Nanobody variants against the sigma factor-binding protein Crl

The target is Crl, a sigma factor-binding protein from the bacterium Psychromonas. The site considered here is formed by two helical stretches, one near each end of the chain, with a little adjoining loop.

Target sequence: MSDTLIKGPSRGRLFKLFTDFGPYFRKLKSDEKTFFFDCLEICVNDKKEPEERIFLGWWAELTRSGNTFTYQRYNGLYDIEGNWVSSKITKKEMLQIDQSFNTFIENLTEMIDVEMGYELTEQNS

The binder is a nanobody (VHH) of 118 residues with three binding loops, CDR1, CDR2 and CDR3.

Starting sequence: QVQLQESGGGLVQAGGSLRLSCTTSGFTFDKFAVSWFRQAPGEEREFVGRIGSEGDRTRYADSVKGRFTISRDNAKNTFYLQMNSLKTEDTAVYYCAARNYSTGTDYWGQGTQVTVSS

Here is the predicted structure of the unmutated complex.
């Protein structure tokens, strides 16, 4: 069988692997080629009821192309309606968010390599 | 509580074979890749090999490629390291480890001694 007949992992397998990876994957915001992850890193109003809390954090979109994934990362505020929006982030908060994302992306890169033999790289822009 | 325990180590003559087992508990076995490492006295811990969560991908250090085989039996929550054509430089404590990818936390066994005599 030639290499051109070898298929990569199915959507179902990818969703299982990303779901099992950790609490970051958002299945309902993802499709066959684009995979959505986020992390609610810093609660800015922790004295409110849980359903009223808002968070600073990051979100990322992975795009599959052939045997590779590329990602683009964003930072912002997760509002009470469950939407990511632009927000000012202090230097201290950004350091924490950066550390969270760097750990996430390093570990995801390893999992993608181990389980699929694929590369994960940051999108140029 | 996540626990890993190696077994099957011992004394074996060069050229011989040995099979190590790593029994796991406290996590969903089929969601983790598992690795084997070894460490000889006074040396840094060395990667031996790894098997993916579904068992369809394996990777080996060059020093053991062709001689060692990793397998898993998800029904028994057990990983195996089959070691053939053993050499004296294979003498070490062998560890199994599982990685929690989301946190980057590694879970380690206590190790099992393998001694290869000439």

All structures and binding effects described here are computed, and none is measured. Residues are numbered consecutively along each chain, not by an antibody scheme. Each variant is made from and compared with the parent sequence, meaning the best design up to that point.

1. Q: What happens when R99N and G104Y are made together in CDR3? A: The variant is inferior by the score. It gives up a positive charge and puts a bulky ring in place of a flexible glycine. Neither it nor the starting design can be placed reliably on Crl, so contacts cannot explain the result.

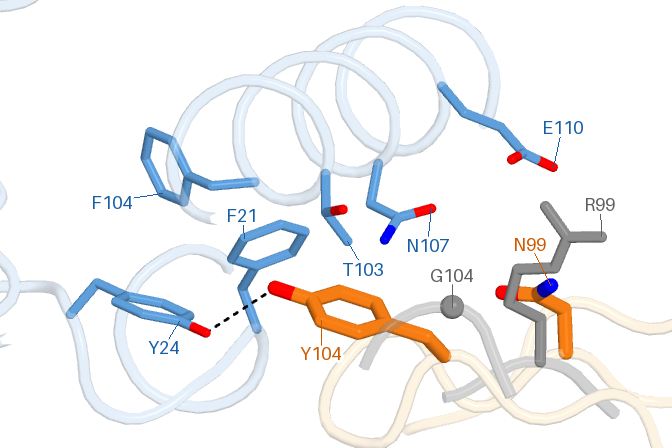
G104Y and R99N are shown with target Phe21, Tyr24, Thr103, Phe104, Asn107 and Glu110, with old side chains gray, new ones orange and target residues blue. Dashes in these pictures mark polar contacts in a single prediction; a bond that most other predictions lack is treated as absent in the text.

2. Q: How do S53K in CDR2 and Y101M in CDR3 fare? A: They are predicted to destabilize the complex. A small hydroxyl side chain becomes long and charged, and an aromatic ring becomes a flexible chain. The binding geometry is still too uncertain to interpret, and the starting design remains the parent sequence.

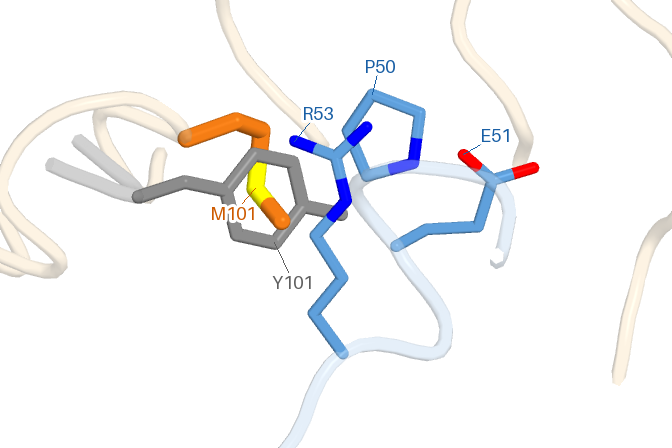
Y101M is shown with target Pro50, Glu51 and Arg53, with the old binder laid onto the new pose.

3. Q: What does G52S do in CDR2? A: This replacement is predicted to stabilize the complex and is carried forward. The nanobody now takes a defined position in the model, with its Ser52 resting against target Glu115. Serine may fill a small gap there, or it may steady the loop, since it allows less backbone freedom than glycine.

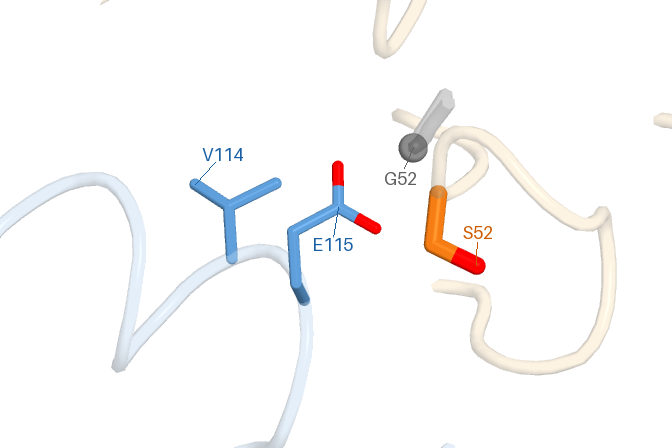
G52S is shown beside target Val114 and Glu115.

4. Q: What about a ring at the same position, S52F? A: By the score it is inferior, and serine stays. Where binder Ser52 lay against target Glu115, the phenylalanine variant has no dependable placement at all. The likely reason is that the space is too tight for a ring.

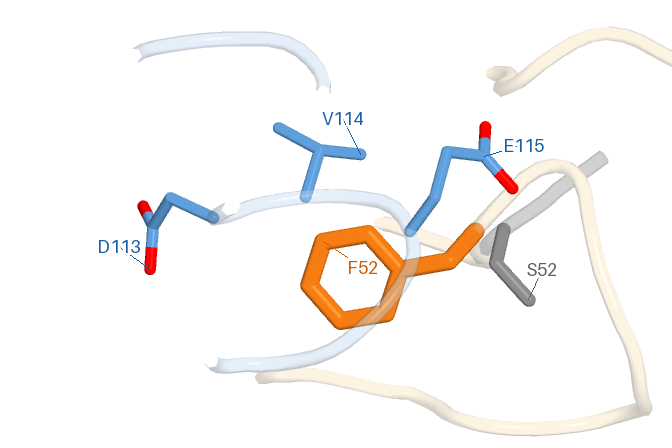
S52F is shown with target Asp113, Val114 and Glu115, with the variant laid onto the earlier design's pose.

5. Q: What follows from F32Y in CDR1 and S53T in CDR2? A: The pair is superior by the score and enters the parent sequence. Binder Thr53 keeps serine's backbone and side-chain hydrogen bonds to target Glu115 and also packs against it, plausibly through the added methyl group. Binder Arg57 gains a hydrogen bond to the backbone of target Val114. Binder position 32 makes no lasting contact with either ring, though its share in the result cannot be separated.

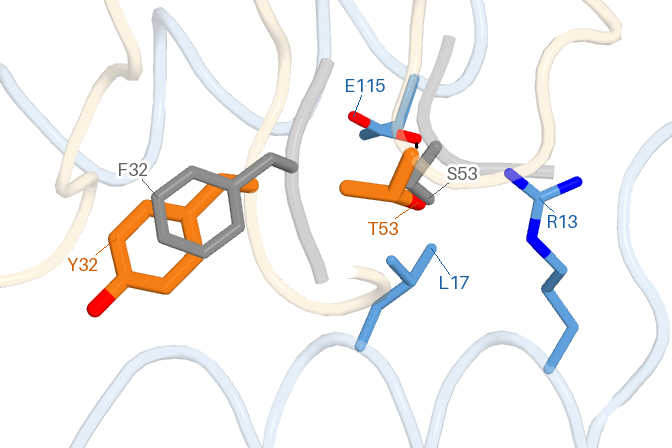
S53T and F32Y are shown with target Arg13, Leu17 and Glu115.

6. Q: What is the effect of one replacement in each loop, V34M, E54F and D106Y? A: Together they are predicted to stabilize the complex, and all three are kept. Binder Glu54 formed a salt bridge with target Arg13, whereas Phe54 lies across target Arg13, Lys16 and Leu17. Arginine and lysine have long hydrocarbon stems, so this charged patch may also suit a ring. Binder Asp30 gains a backbone hydrogen bond to target Lys16, while binder Thr53 loses its packing against target Glu115. Binder Met34 and Tyr106 make no steady contact but could contribute indirectly.

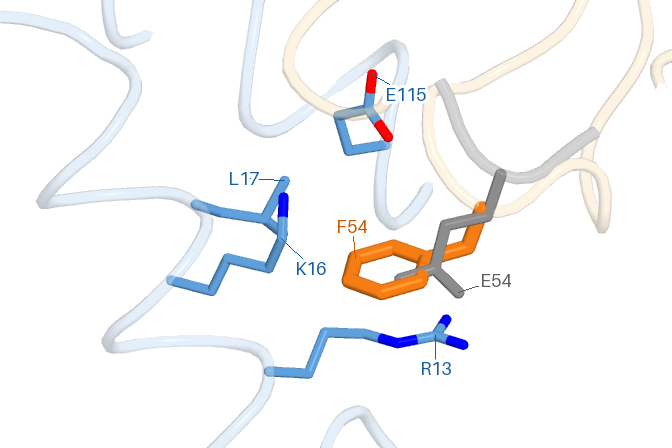
E54F is shown with target Arg13, Lys16, Leu17 and Glu115.

7. Q: How does a variant with D30E, R57T and T103N compare? A: It is inferior by the score. Binder Glu30 keeps aspartate's charge but loses both the salt bridge and the hydrogen bond to target Lys16. Binder Arg57 bonded to the backbone of target Val114 and lay along Glu115 and Met116, whereas the short threonine only grazes this region. Binder position 103 stays marginal, and neighbouring Ser102 loses its hydrogen bond to target Asn107. Gains elsewhere, including a salt bridge from binder Arg59 to target Asp113, apparently do not compensate.

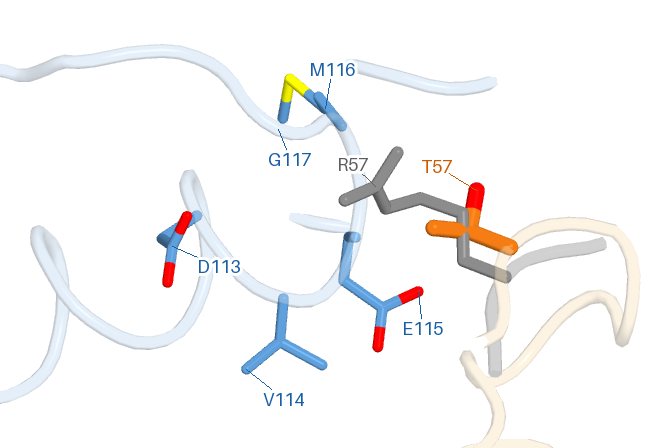
R57T is shown with target Asp113, Val114, Glu115, Met116 and Gly117.

8. Q: What comes of adding positive charges with A33R and S52K? A: They are predicted to destabilize the complex greatly. Binder Ala33 in CDR1 sat at the edge of target Val114 and Glu115, and binder Ser52 touched that glutamate. Positive charges might seem a good match, yet the variant finds no reliable placement, probably because long side chains lack room here.

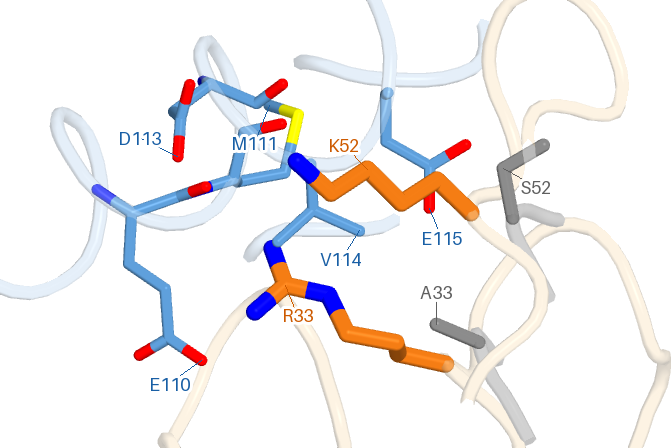
A33R and S52K are shown with target Glu110, Met111, Asp113, Val114 and Glu115, with the variant laid onto the earlier design's pose.

9. Q: What do T53N and R99Y do together? A: The score ranks this variant as inferior. Binder Asn53 keeps the backbone hydrogen bond to target Glu115 but lacks the one made by threonine's hydroxyl. Binder Tyr99 touches target Glu110 but cannot reproduce arginine's salt bridge. The binder also loses Asp30's hydrogen bond to target Lys16 and Tyr101's packing against target Glu110. Either replacement could be responsible.

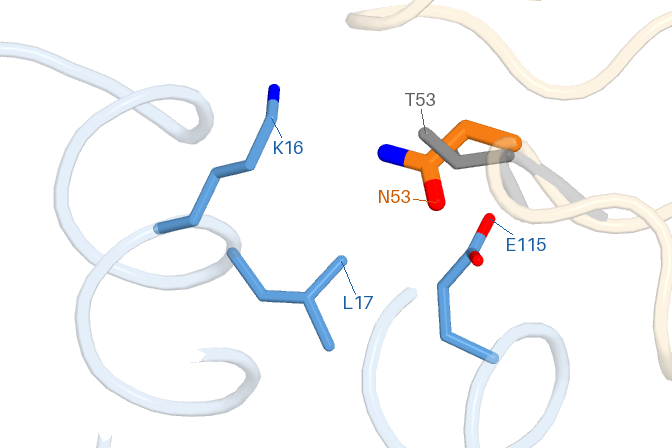
T53N is shown with target Lys16, Leu17 and Glu115.

10. Q: How do D30S, K31N and S52E fare? A: The combination is far inferior by the score. Binder Ser30 loses the salt bridge to target Lys16, although binder Asn31 adds a hydrogen bond to that lysine and still touches target Asp20. Binder Glu52 presses against target Val114 and Glu115, and binder Arg57 stops packing against the latter. Repulsion between the two glutamates is a plausible cause, though this variant does not isolate it.

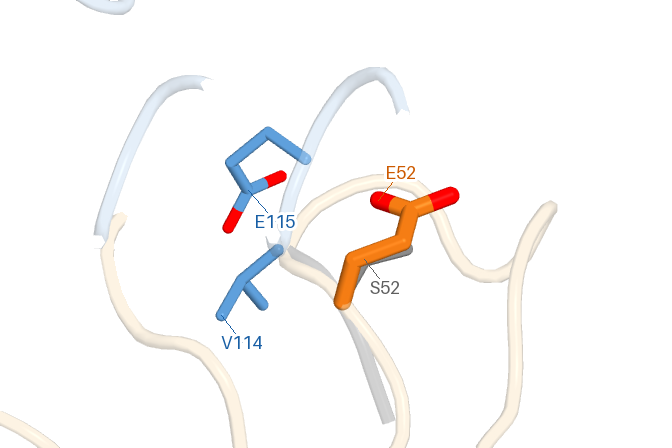
S52E is shown beside target Val114 and Glu115.

11. Q: What results from F54W, R57G and G104M? A: A large destabilization is predicted, and the nanobody shifts on Crl. Binder Trp54 retains only target Arg13 of the patch that phenylalanine covered, and binder Gly57 has no side chain to take over arginine's contacts. Binder Asp30 also lets go of target Lys16. New contacts, including binder Met104 against target Phe21 and Asn107 and a salt bridge from binder Arg50 to target Asp113, seem unable to offset these losses.

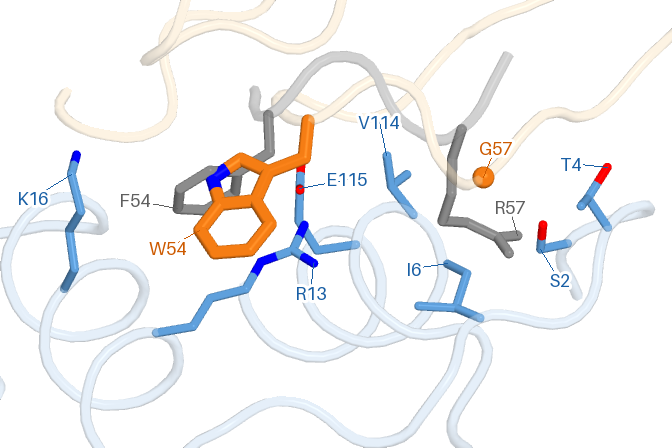
R57G and F54W are shown with target Ser2, Thr4, Ile6, Arg13, Lys16, Val114 and Glu115.

12. Q: What happens with R50L, F54D and Y101I? A: By the score, the variant is far inferior, and its placement becomes uncertain. In the parent sequence, binder Tyr101 nestles among target Phe21, Glu110, Met111, Val114 and Glu115, hydrogen bonding to Glu115 and, through backbone, to Asn107. Isoleucine has neither the ring nor the hydroxyl. The binder also gives up the Phe54 ring and Arg50, which touched target Val114, so no single replacement can be blamed.

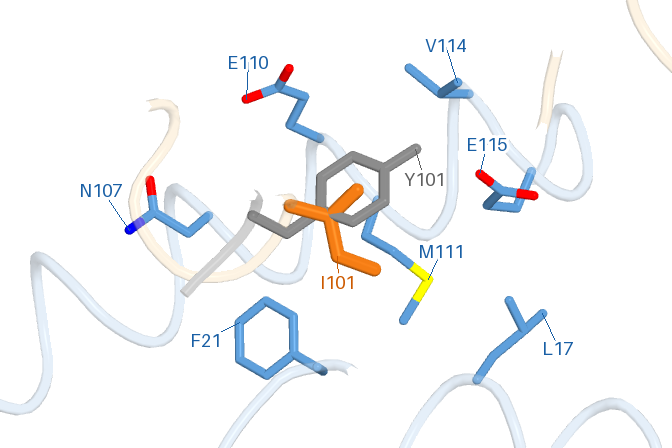
Y101I is shown with target Leu17, Phe21, Asn107, Glu110, Met111, Val114 and Glu115, with the variant laid onto the earlier design's pose.

13. Q: What does S52K do on its own? A: It is predicted to destabilize the complex severely. The fit of binder Ser52 against target Glu115 gives way to an uncertain binding geometry. Aromatic, acidic and basic side chains here have now all appeared in inferior variants, which suggests that size matters more than charge.

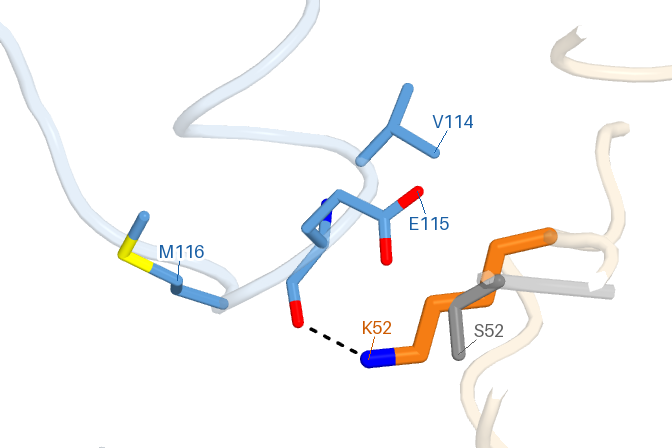
S52K is shown with target Val114, Glu115 and Met116.

14. Q: How does exchanging three arginines, through R50S, R57K and R99K, turn out? A: The result is inferior by the score. Binder Lys99 preserves the salt bridge to target Glu110, but binder Ser50 no longer reaches target Val114. Binder Lys57 touches only target Met116, without arginine's hydrogen bond to the Val114 backbone. These CDR2 losses may explain the outcome, despite a new salt bridge from binder Arg59 to target Asp113.

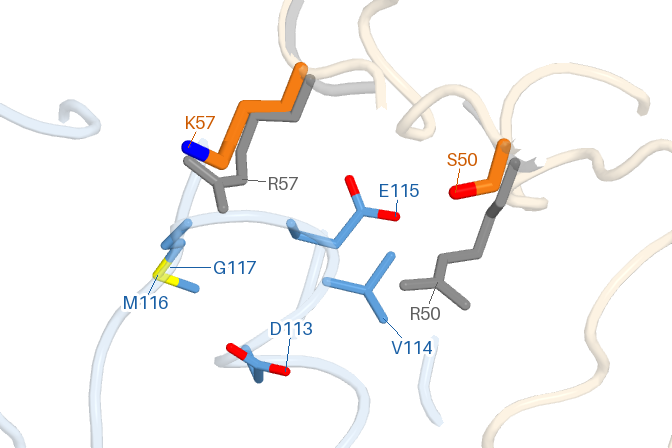
R57K and R50S are shown with target Asp113, Val114, Glu115, Met116 and Gly117.

15. Q: What is the effect of T53Y alone? A: This replacement is predicted to destabilize the complex greatly. Binder Tyr53 forms hydrogen bonds to target Lys16 and Asp20 and lies against Lys16 and Leu17. However, threonine's side-chain bond to target Glu115 disappears, as do binder Asp30's links to target Lys16. The larger residue seems to make its new contacts at the expense of a better arrangement.

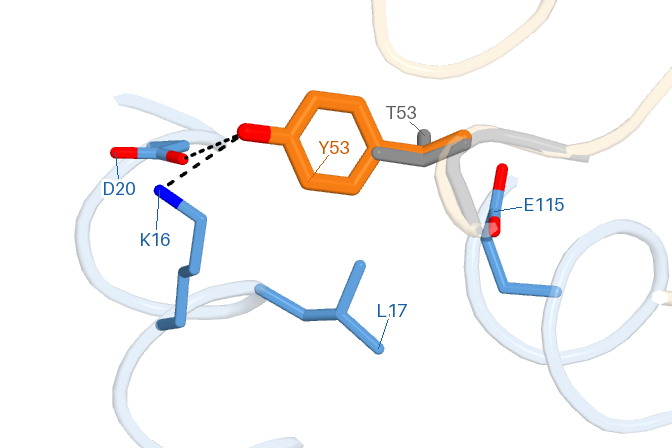
T53Y is shown with target Lys16, Leu17, Asp20 and Glu115.

16. Q: And D30S alone? A: The score is essentially unchanged, and the parent sequence keeps aspartate. Binder Ser30 only brushes target Lys16, without the salt bridge or hydrogen bond, while binder Thr53 regains packing against target Glu115. The Asp30 contacts therefore look dispensable, and their loss alone probably does not explain the earlier inferior variants.

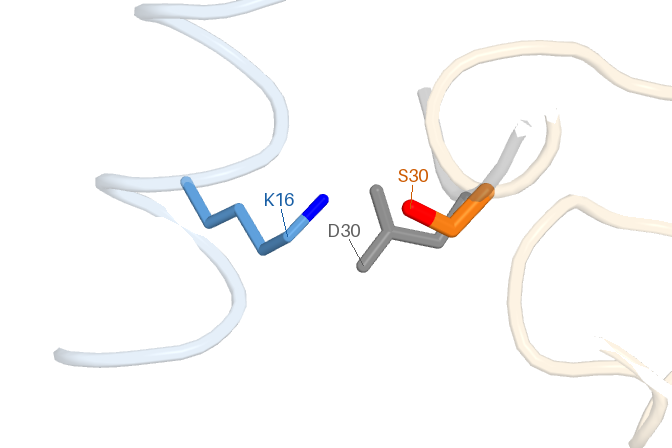
D30S is shown beside target Lys16.

17. Q: What do A33D and Y101P do together? A: They give a far inferior score, and the nanobody moves on the target. Binder Pro101 keeps only target Phe21 from tyrosine's broad set of partners, and proline may also reshape CDR3. Binder Asp33 brings a charge against the nonpolar target Val114. Both replacements could be costly.

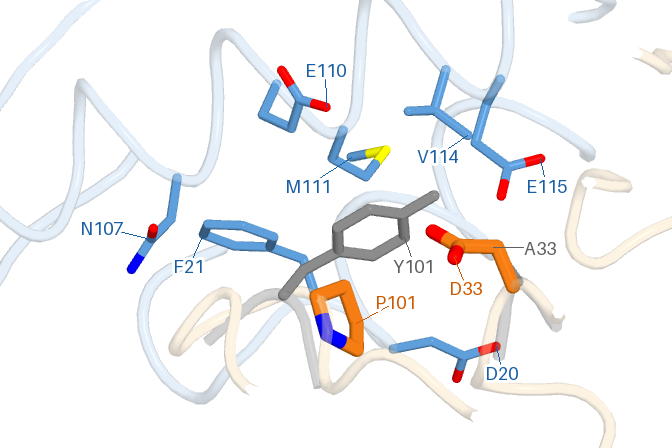
Y101P and A33D are shown with target Asp20, Phe21, Asn107, Glu110, Met111, Val114 and Glu115.

The best design overall is variant 6, which carries F32Y, V34M, G52S, S53T, E54F and D106Y. It is far superior to the start by the score, and its interface is predicted with moderate confidence.

Final sequence: QVQLQESGGGLVQAGGSLRLSCTTSGFTFDKYAMSWFRQAPGEEREFVGRISTFGDRTRYADSVKGRFTISRDNAKNTFYLQMNSLKTEDTAVYYCAARNYSTGTYYWGQGTQVTVSS

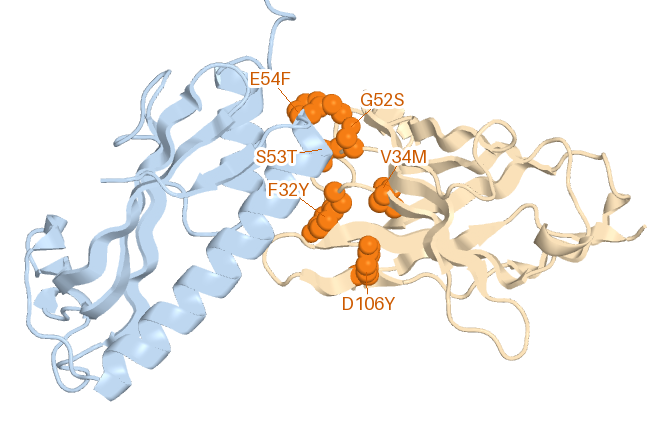
The whole final complex is shown with the target pale blue, the binder pale orange and the side chains that differ from the start as orange spheres.

The predictions favor a binder that surrounds target Val114 and Glu115 with CDR2 and CDR3. The clearest preferences, supported by single replacements, are a small serine at binder position 52 and a compact hydroxyl side chain, such as threonine, at 53. Combined replacements suggest keeping binder Tyr101 among the residues of both helices, Phe54 across target Arg13, Lys16 and Leu17, and Arg57 within reach of the target Val114 backbone. Around this core, the model places a positive residue at binder position 99 opposite target Glu110, binder Arg50 against target Val114, and binder Asp56, never varied, in a salt bridge with target Arg13. Binder position 30 tolerates serine.

The predictions disfavor bulky or charged residues at binder position 52 and a large ring at 53. Less certainly, they also disfavor a charge at 33, a shorter side chain at 57, and replacing Phe54 or Tyr101.